A tryptophan, set among the isoleucines of a helix, marked the binding site on this target, a DUF4160 domain-containing protein from Bacillota. Basic residues lay toward one end of that helix, and nearby loops and a strand completed the surface. The binder was a 63-residue miniprotein. Every structure and outcome here reflects how a predictive model saw the interface, and none was measured at the bench.

Target sequence: MGELTRFDNVRIYMNYMDTDRHQEPHFHIELSDGKEASISIATGKILAGRIDNRTHKIIIAWILIHKEELWDRWNKAVSGKNFGKIPPKINL

Starting binder sequence: DDDQFDIDVDGLSPEELADYLKKIKARMAIQLARGNMKRYARLKAKFIKAVKKFLKKMAENAQ

In the starting model, the binder's first helix lay against target R54, K57, I58 and L64, with binder E15 and D19 forming salt bridges to target K57. The second helix covered the hydrophobic surface around target W62 and I65 and reached the loop from P88 to L92. Each mutant was made from, and compared with, the reference, meaning the best design up to that point.

E to R at position 15 was predicted to diminish binding severely. Binder E15 had rested against target R54 and K57, pairing with the lysine's charge, whereas the mutant could not be placed reliably on the target. Facing those basic residues with another positive charge may have been more than the starting interface could absorb. The mutation was dropped.

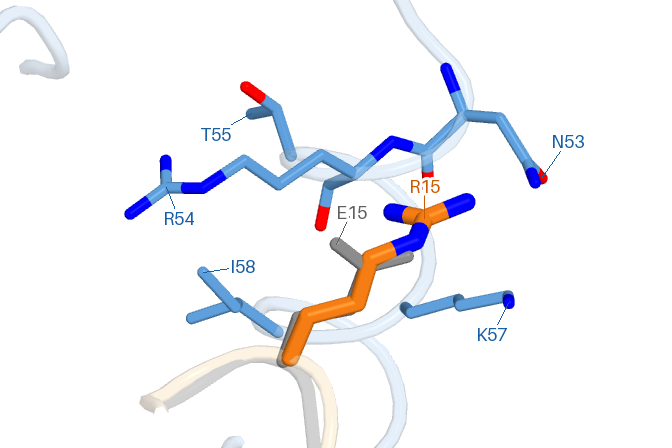
E to R at position 15, overlaid on the reference pose, with the old side chain in gray, the new one in orange and target residues including R54 and K57 in blue. These views use one predicted model apiece and draw its polar contacts as dashes; the text follows the consensus of the predictions, so the two can differ.

With V to M at position 51 and Q to L at position 63, predicted binding was much weaker. Binder V51 had sat among target I65, I90 and L92, while the terminal Q63 had no consistent partner. No dependable binding geometry emerged for the mutant, and it was set aside. Methionine may have been too long for that space, although the two mutations were not separated.

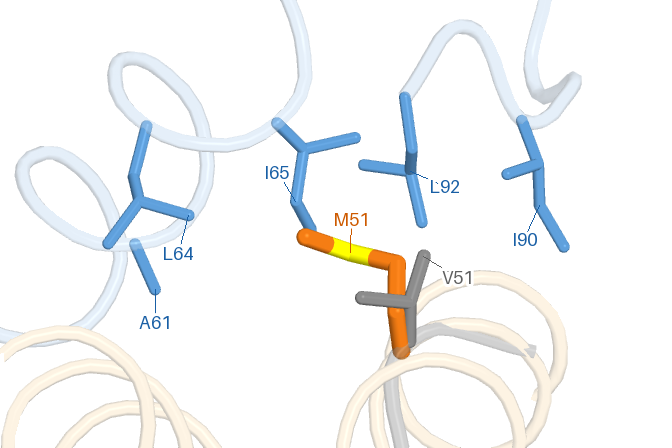
V to M at position 51, superimposed on the reference pose near target I65, I90 and L92.

K to I at position 22 greatly increased predicted affinity. The lysine had only grazed target L64, but the isoleucine settled against target I60. Elsewhere, binder A18 reached target I58, binder A59 met target P88, and binder N61 gained a hydrogen bond to target D8, although binder E15 lost its packing against target K57. A branched hydrocarbon probably suited this nonpolar stretch better than a flexible, charged side chain. This mutant became the reference.

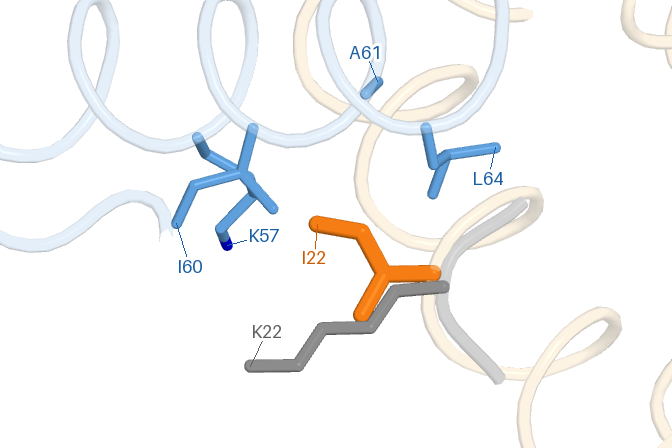
K to I at position 22, with target K57, I60, A61 and L64.

A to Y at position 59 left predicted binding about the same. The tyrosine kept alanine's contact with target P88, added target F7 and hydrogen-bonded to target T5 and W62. Meanwhile, binder F47, F54 and L55 lost contact with target L64, W62 and P88, respectively. Gains and losses may have cancelled, and alanine was retained.

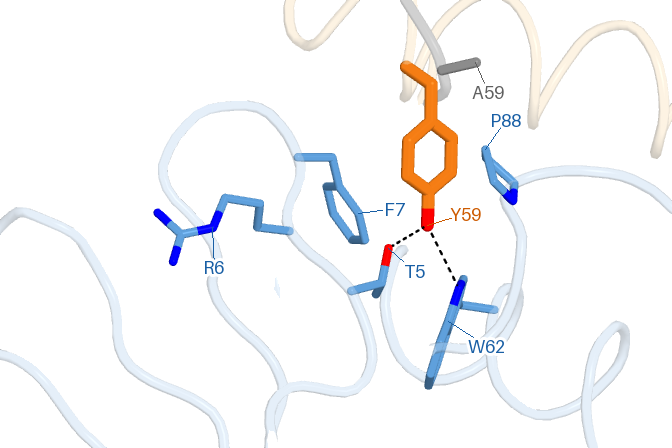
A to Y at position 59, with target T5, F7, W62 and P88.

V to A at position 51 was computed to be favorable. Valine had touched target I65 and I90 in the reference; alanine kept only I65, while binder L55 gained target H66. A smaller side chain plausibly let the second helix seat more comfortably, which would also fit the poor showing of the mutant carrying methionine here. Alanine was carried forward alongside I22.

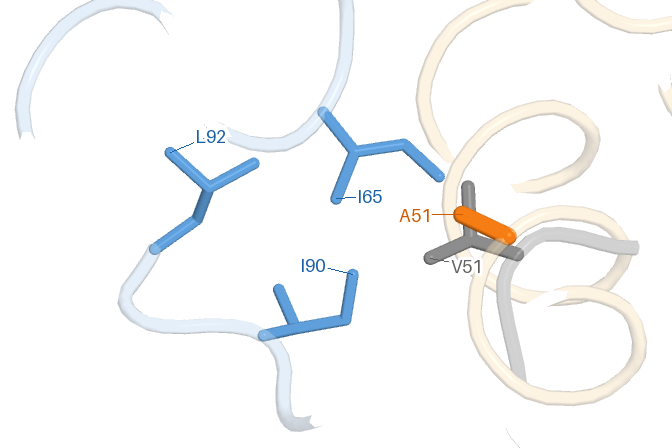
V to A at position 51, with target I65, I90 and L92.

Together, L to M at position 21 and I to N at position 48 were predicted to be harmful. Binder M21 kept leucine's contact with target A61 and added I65. Binder N48 skimmed target I90 and L92, where isoleucine had skimmed L92, and binder A18 lost target I58. Either a nudge to the first helix or a polar amide beside nonpolar loop residues could have been responsible. Neither mutation was kept.

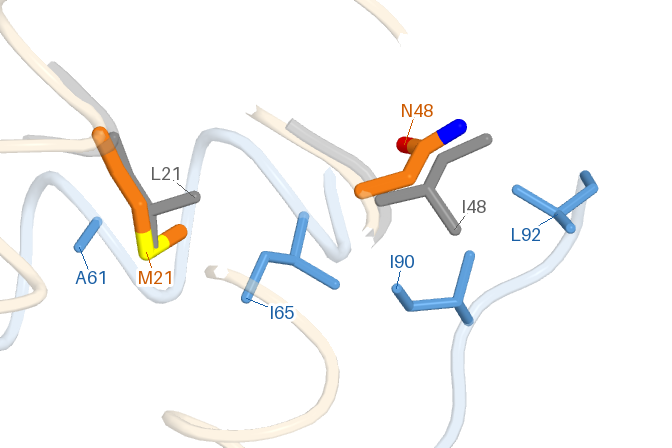
L to M at position 21 and I to N at position 48, with target A61, I65, I90 and L92.

A to Y at position 59, now in the reference containing A51, was predicted to be harmless but no help. Where alanine had met only target P88, tyrosine also lay against T5 and F7 and formed hydrogen bonds to T5 and W62. However, binder N61 lost its hydrogen bonding to target D8, and binder L55 left target H66. The large ring again seemed to trade existing contacts for new ones, and the reference stood.

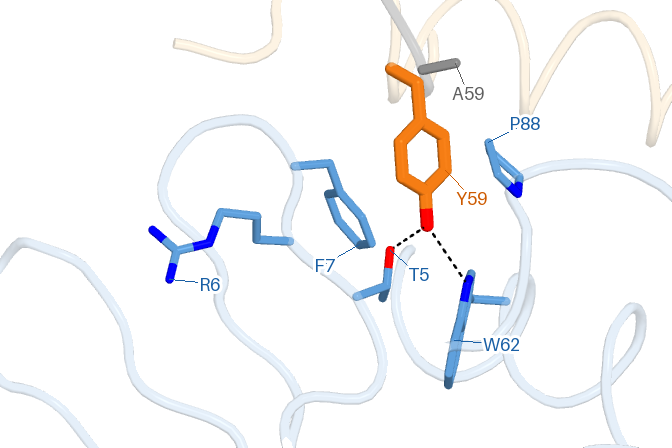
A to Y at position 59, shown beside target T5, R6, F7, W62 and P88.

Predicted affinity hardly moved with D to E at position 19. Aspartate had leaned on target K57, whereas glutamate only brushed it, and binder N61 lost a hydrogen bond to target D8. Preserving the negative charge near the lysine may have made the extra length tolerable. Aspartate stayed.

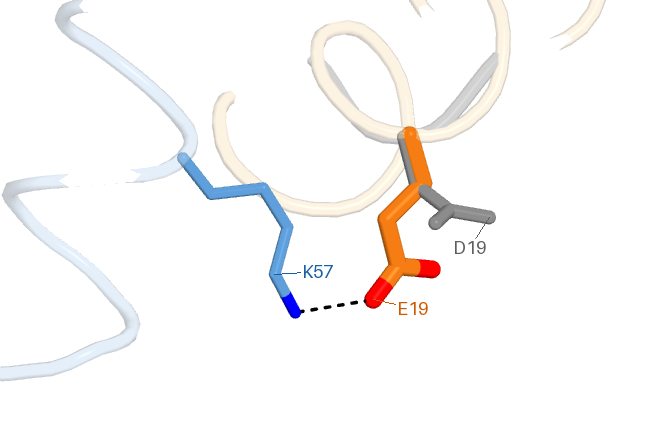
D to E at position 19, with target K57.

A to F at position 18 combined with D to W at position 19 sharply decreased predicted affinity. Binder A18 had fitted against target K57 and I58, with binder D19 also on K57, but the mutant had no trustworthy placement. Adjacent aromatic rings probably crowded the target helix, and an acidic group was lost as well. The pair was rejected, with the share of each mutation unknown.

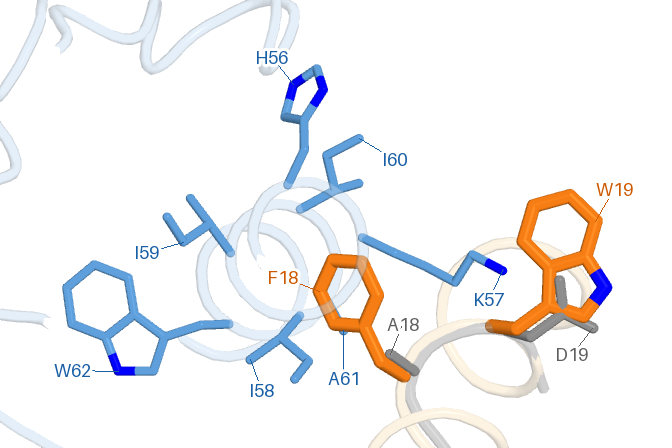
A to F at position 18 and D to W at position 19, overlaid on the reference pose along target H56 to W62.

P to M at position 14 with F to L at position 54 was predicted to boost binding. Proline had been only marginally in contact with target R54 and I58, and methionine rested properly on I58. Binder F54 had covered target I58, A61, W62 and I65, while leucine just reached A61 and I65. Binder A62 gained target R6, and binder N61 gave up part of its contact with target D8. Better packing at position 14 or reduced bulk at position 54 might explain the gain, but neither was tested alone. Both entered the reference.

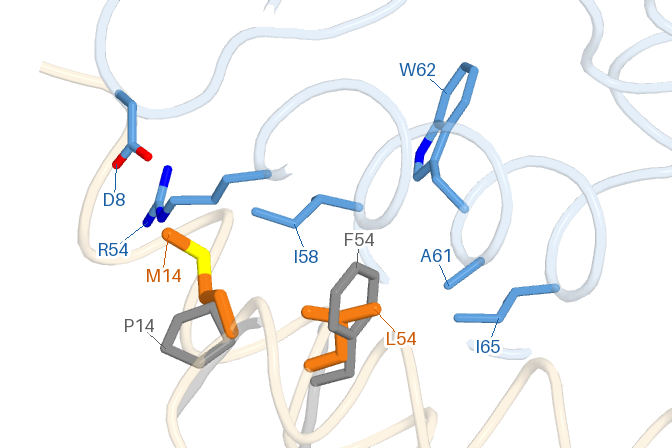
P to M at position 14 and F to L at position 54, with target R54, I58, A61, W62 and I65.

E to D at position 15 plus A to I at position 18 was computed to be strongly unfavorable. The shorter acid formed a salt bridge with target R54, replacing glutamate's bridge to K57 and its packing on both residues. Binder I18 added target A61 to alanine's contacts with K57 and I58, yet binder D19, L21 and A62 lost target K57, A61 and R6, respectively. Extra bulk at position 18 may have wedged the helices apart, though the shortened acid could also have contributed. The reference was unchanged.

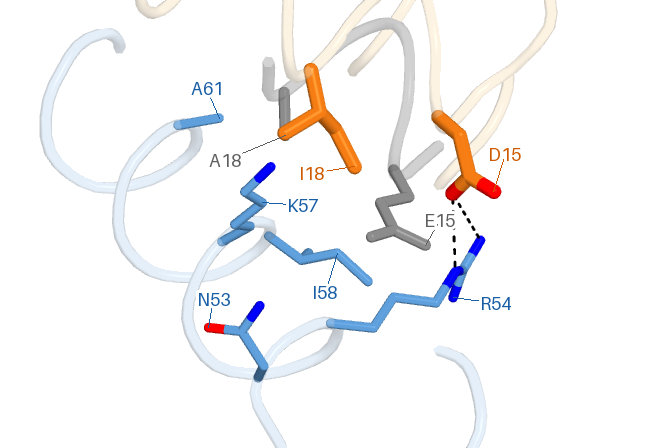
E to D at position 15 and A to I at position 18, with target R54, K57, I58 and A61.

After M to H at position 14 and E to V at position 15, predicted binding was weaker. Histidine still touched target I58 and valine still touched target R54 and K57, but the salt bridge was gone, and binder A62 lost target R6. The missing charge pair or the more polar residue on I58 may account for the decline. Both mutations were discarded.

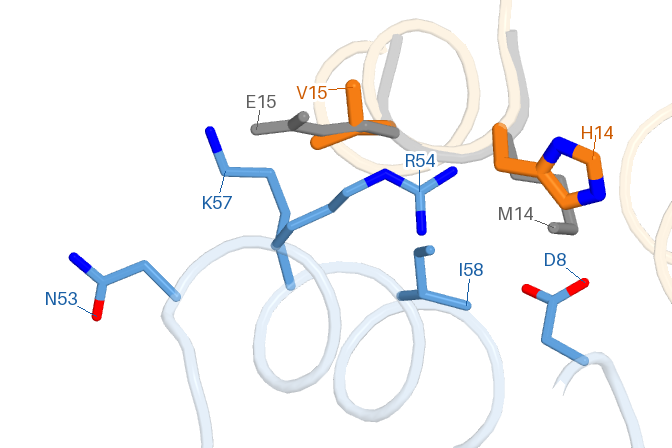
M to H at position 14 and E to V at position 15, with target R54, K57 and I58.

M to R at position 14 together with M to Q at position 58 was predicted to be very harmful. Both binder methionines had lain against target I58, and M58 had also covered target F7 and W62. The mutant's position on the target was uncertain, and it was not pursued. Polar groups likely matched this hydrophobic patch poorly, and arginine may also have been repelled by target R54.

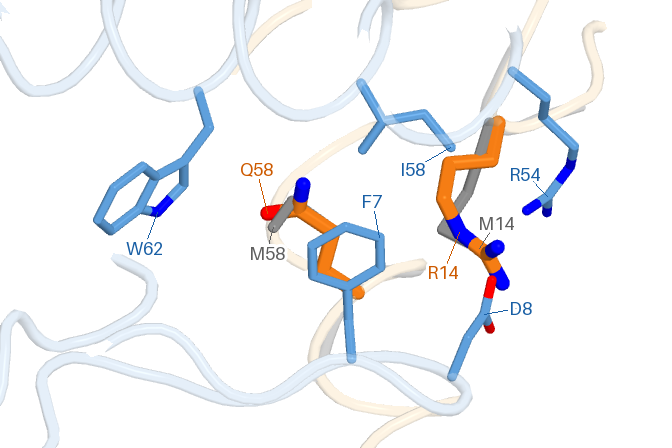
M to R at position 14 and M to Q at position 58, superimposed on the reference pose near target F7, R54, I58 and W62.

E to R at position 15, paired with A to R at position 62, was computed to be neutral. Binder R15 kept contact with target R54 but lost K57 and the salt bridge, and binder D19 also left K57. Binder R62 stayed against target R6, as alanine had, and came near the like charge of target K85. These contacts did not explain why a charge reversal so costly in the starting design was tolerated here. The improved surrounding interface or the second mutation may have compensated. Neither arginine was adopted.

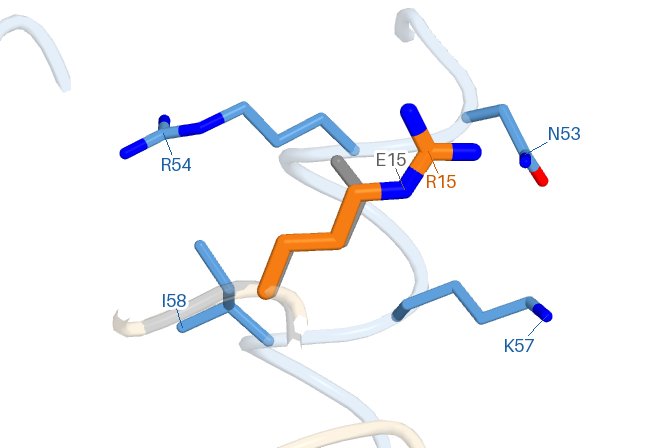
E to R at position 15, with target N53, R54, K57 and I58.

I to V at position 48 made no appreciable difference to predicted binding. Both side chains made only glancing contact with target L92, so removing a methyl group at this edge probably changed little. Isoleucine remained.

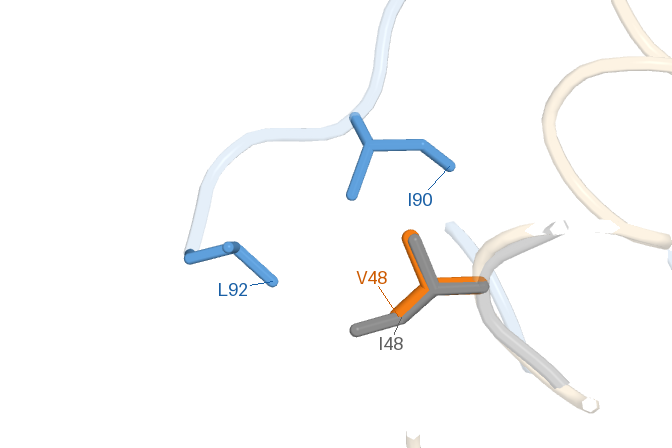
I to V at position 48, with target I90 and L92.

With L to V at position 55, predicted affinity held steady. Valine retained target I65, P88 and I90 but fell short of H66 and K89, and binder F47 lost target I65. The surviving hydrophobic contacts were apparently sufficient. The reference kept its leucine.

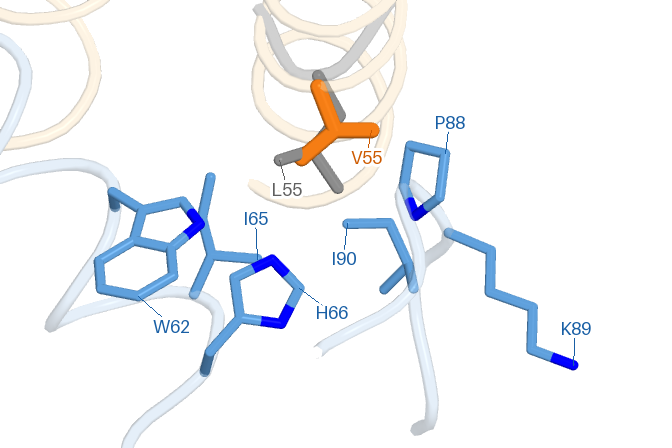
L to V at position 55, with target I65, H66, P88, K89 and I90.

The best design overall carried P to M at position 14, K to I at position 22, V to A at position 51 and F to L at position 54. Its interface was modelled with confidence, and its predicted binding was far stronger than that of the starting design.

Final binder sequence: DDDQFDIDVDGLSMEELADYLIKIKARMAIQLARGNMKRYARLKAKFIKAAKKLLKKMAENAQ

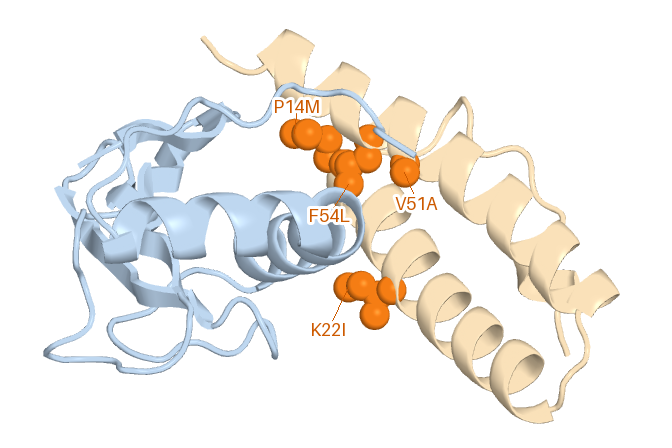
The whole final complex, with the target in pale blue, the binder in pale orange and the side chains that differ from the start as orange spheres.

Overall, the predictions favored hydrophobic coverage of the target helix, with small side chains where space appeared tight. The clearest preferences were binder isoleucine at position 22, against target I60, and alanine at position 51, against target I65. Methionine at position 14, on target I58, and leucine at position 54 were favored as a pair. The modelled interface also rested on binder M58 over target F7, I58 and W62, on leucine or valine at position 55 between target I65 and the P88 loop, and on binder A18 beside target K57 and I58. Acidic residues at binder positions 15 and 19 suited target K57, although the need for E15 depended on the rest of the sequence. Tyrosine at position 59 brought new contacts without net predicted benefit. The changes to avoid, inferred from paired mutations, were added bulk at positions 18 and 51 and polar replacements for the methionines at positions 14 and 58.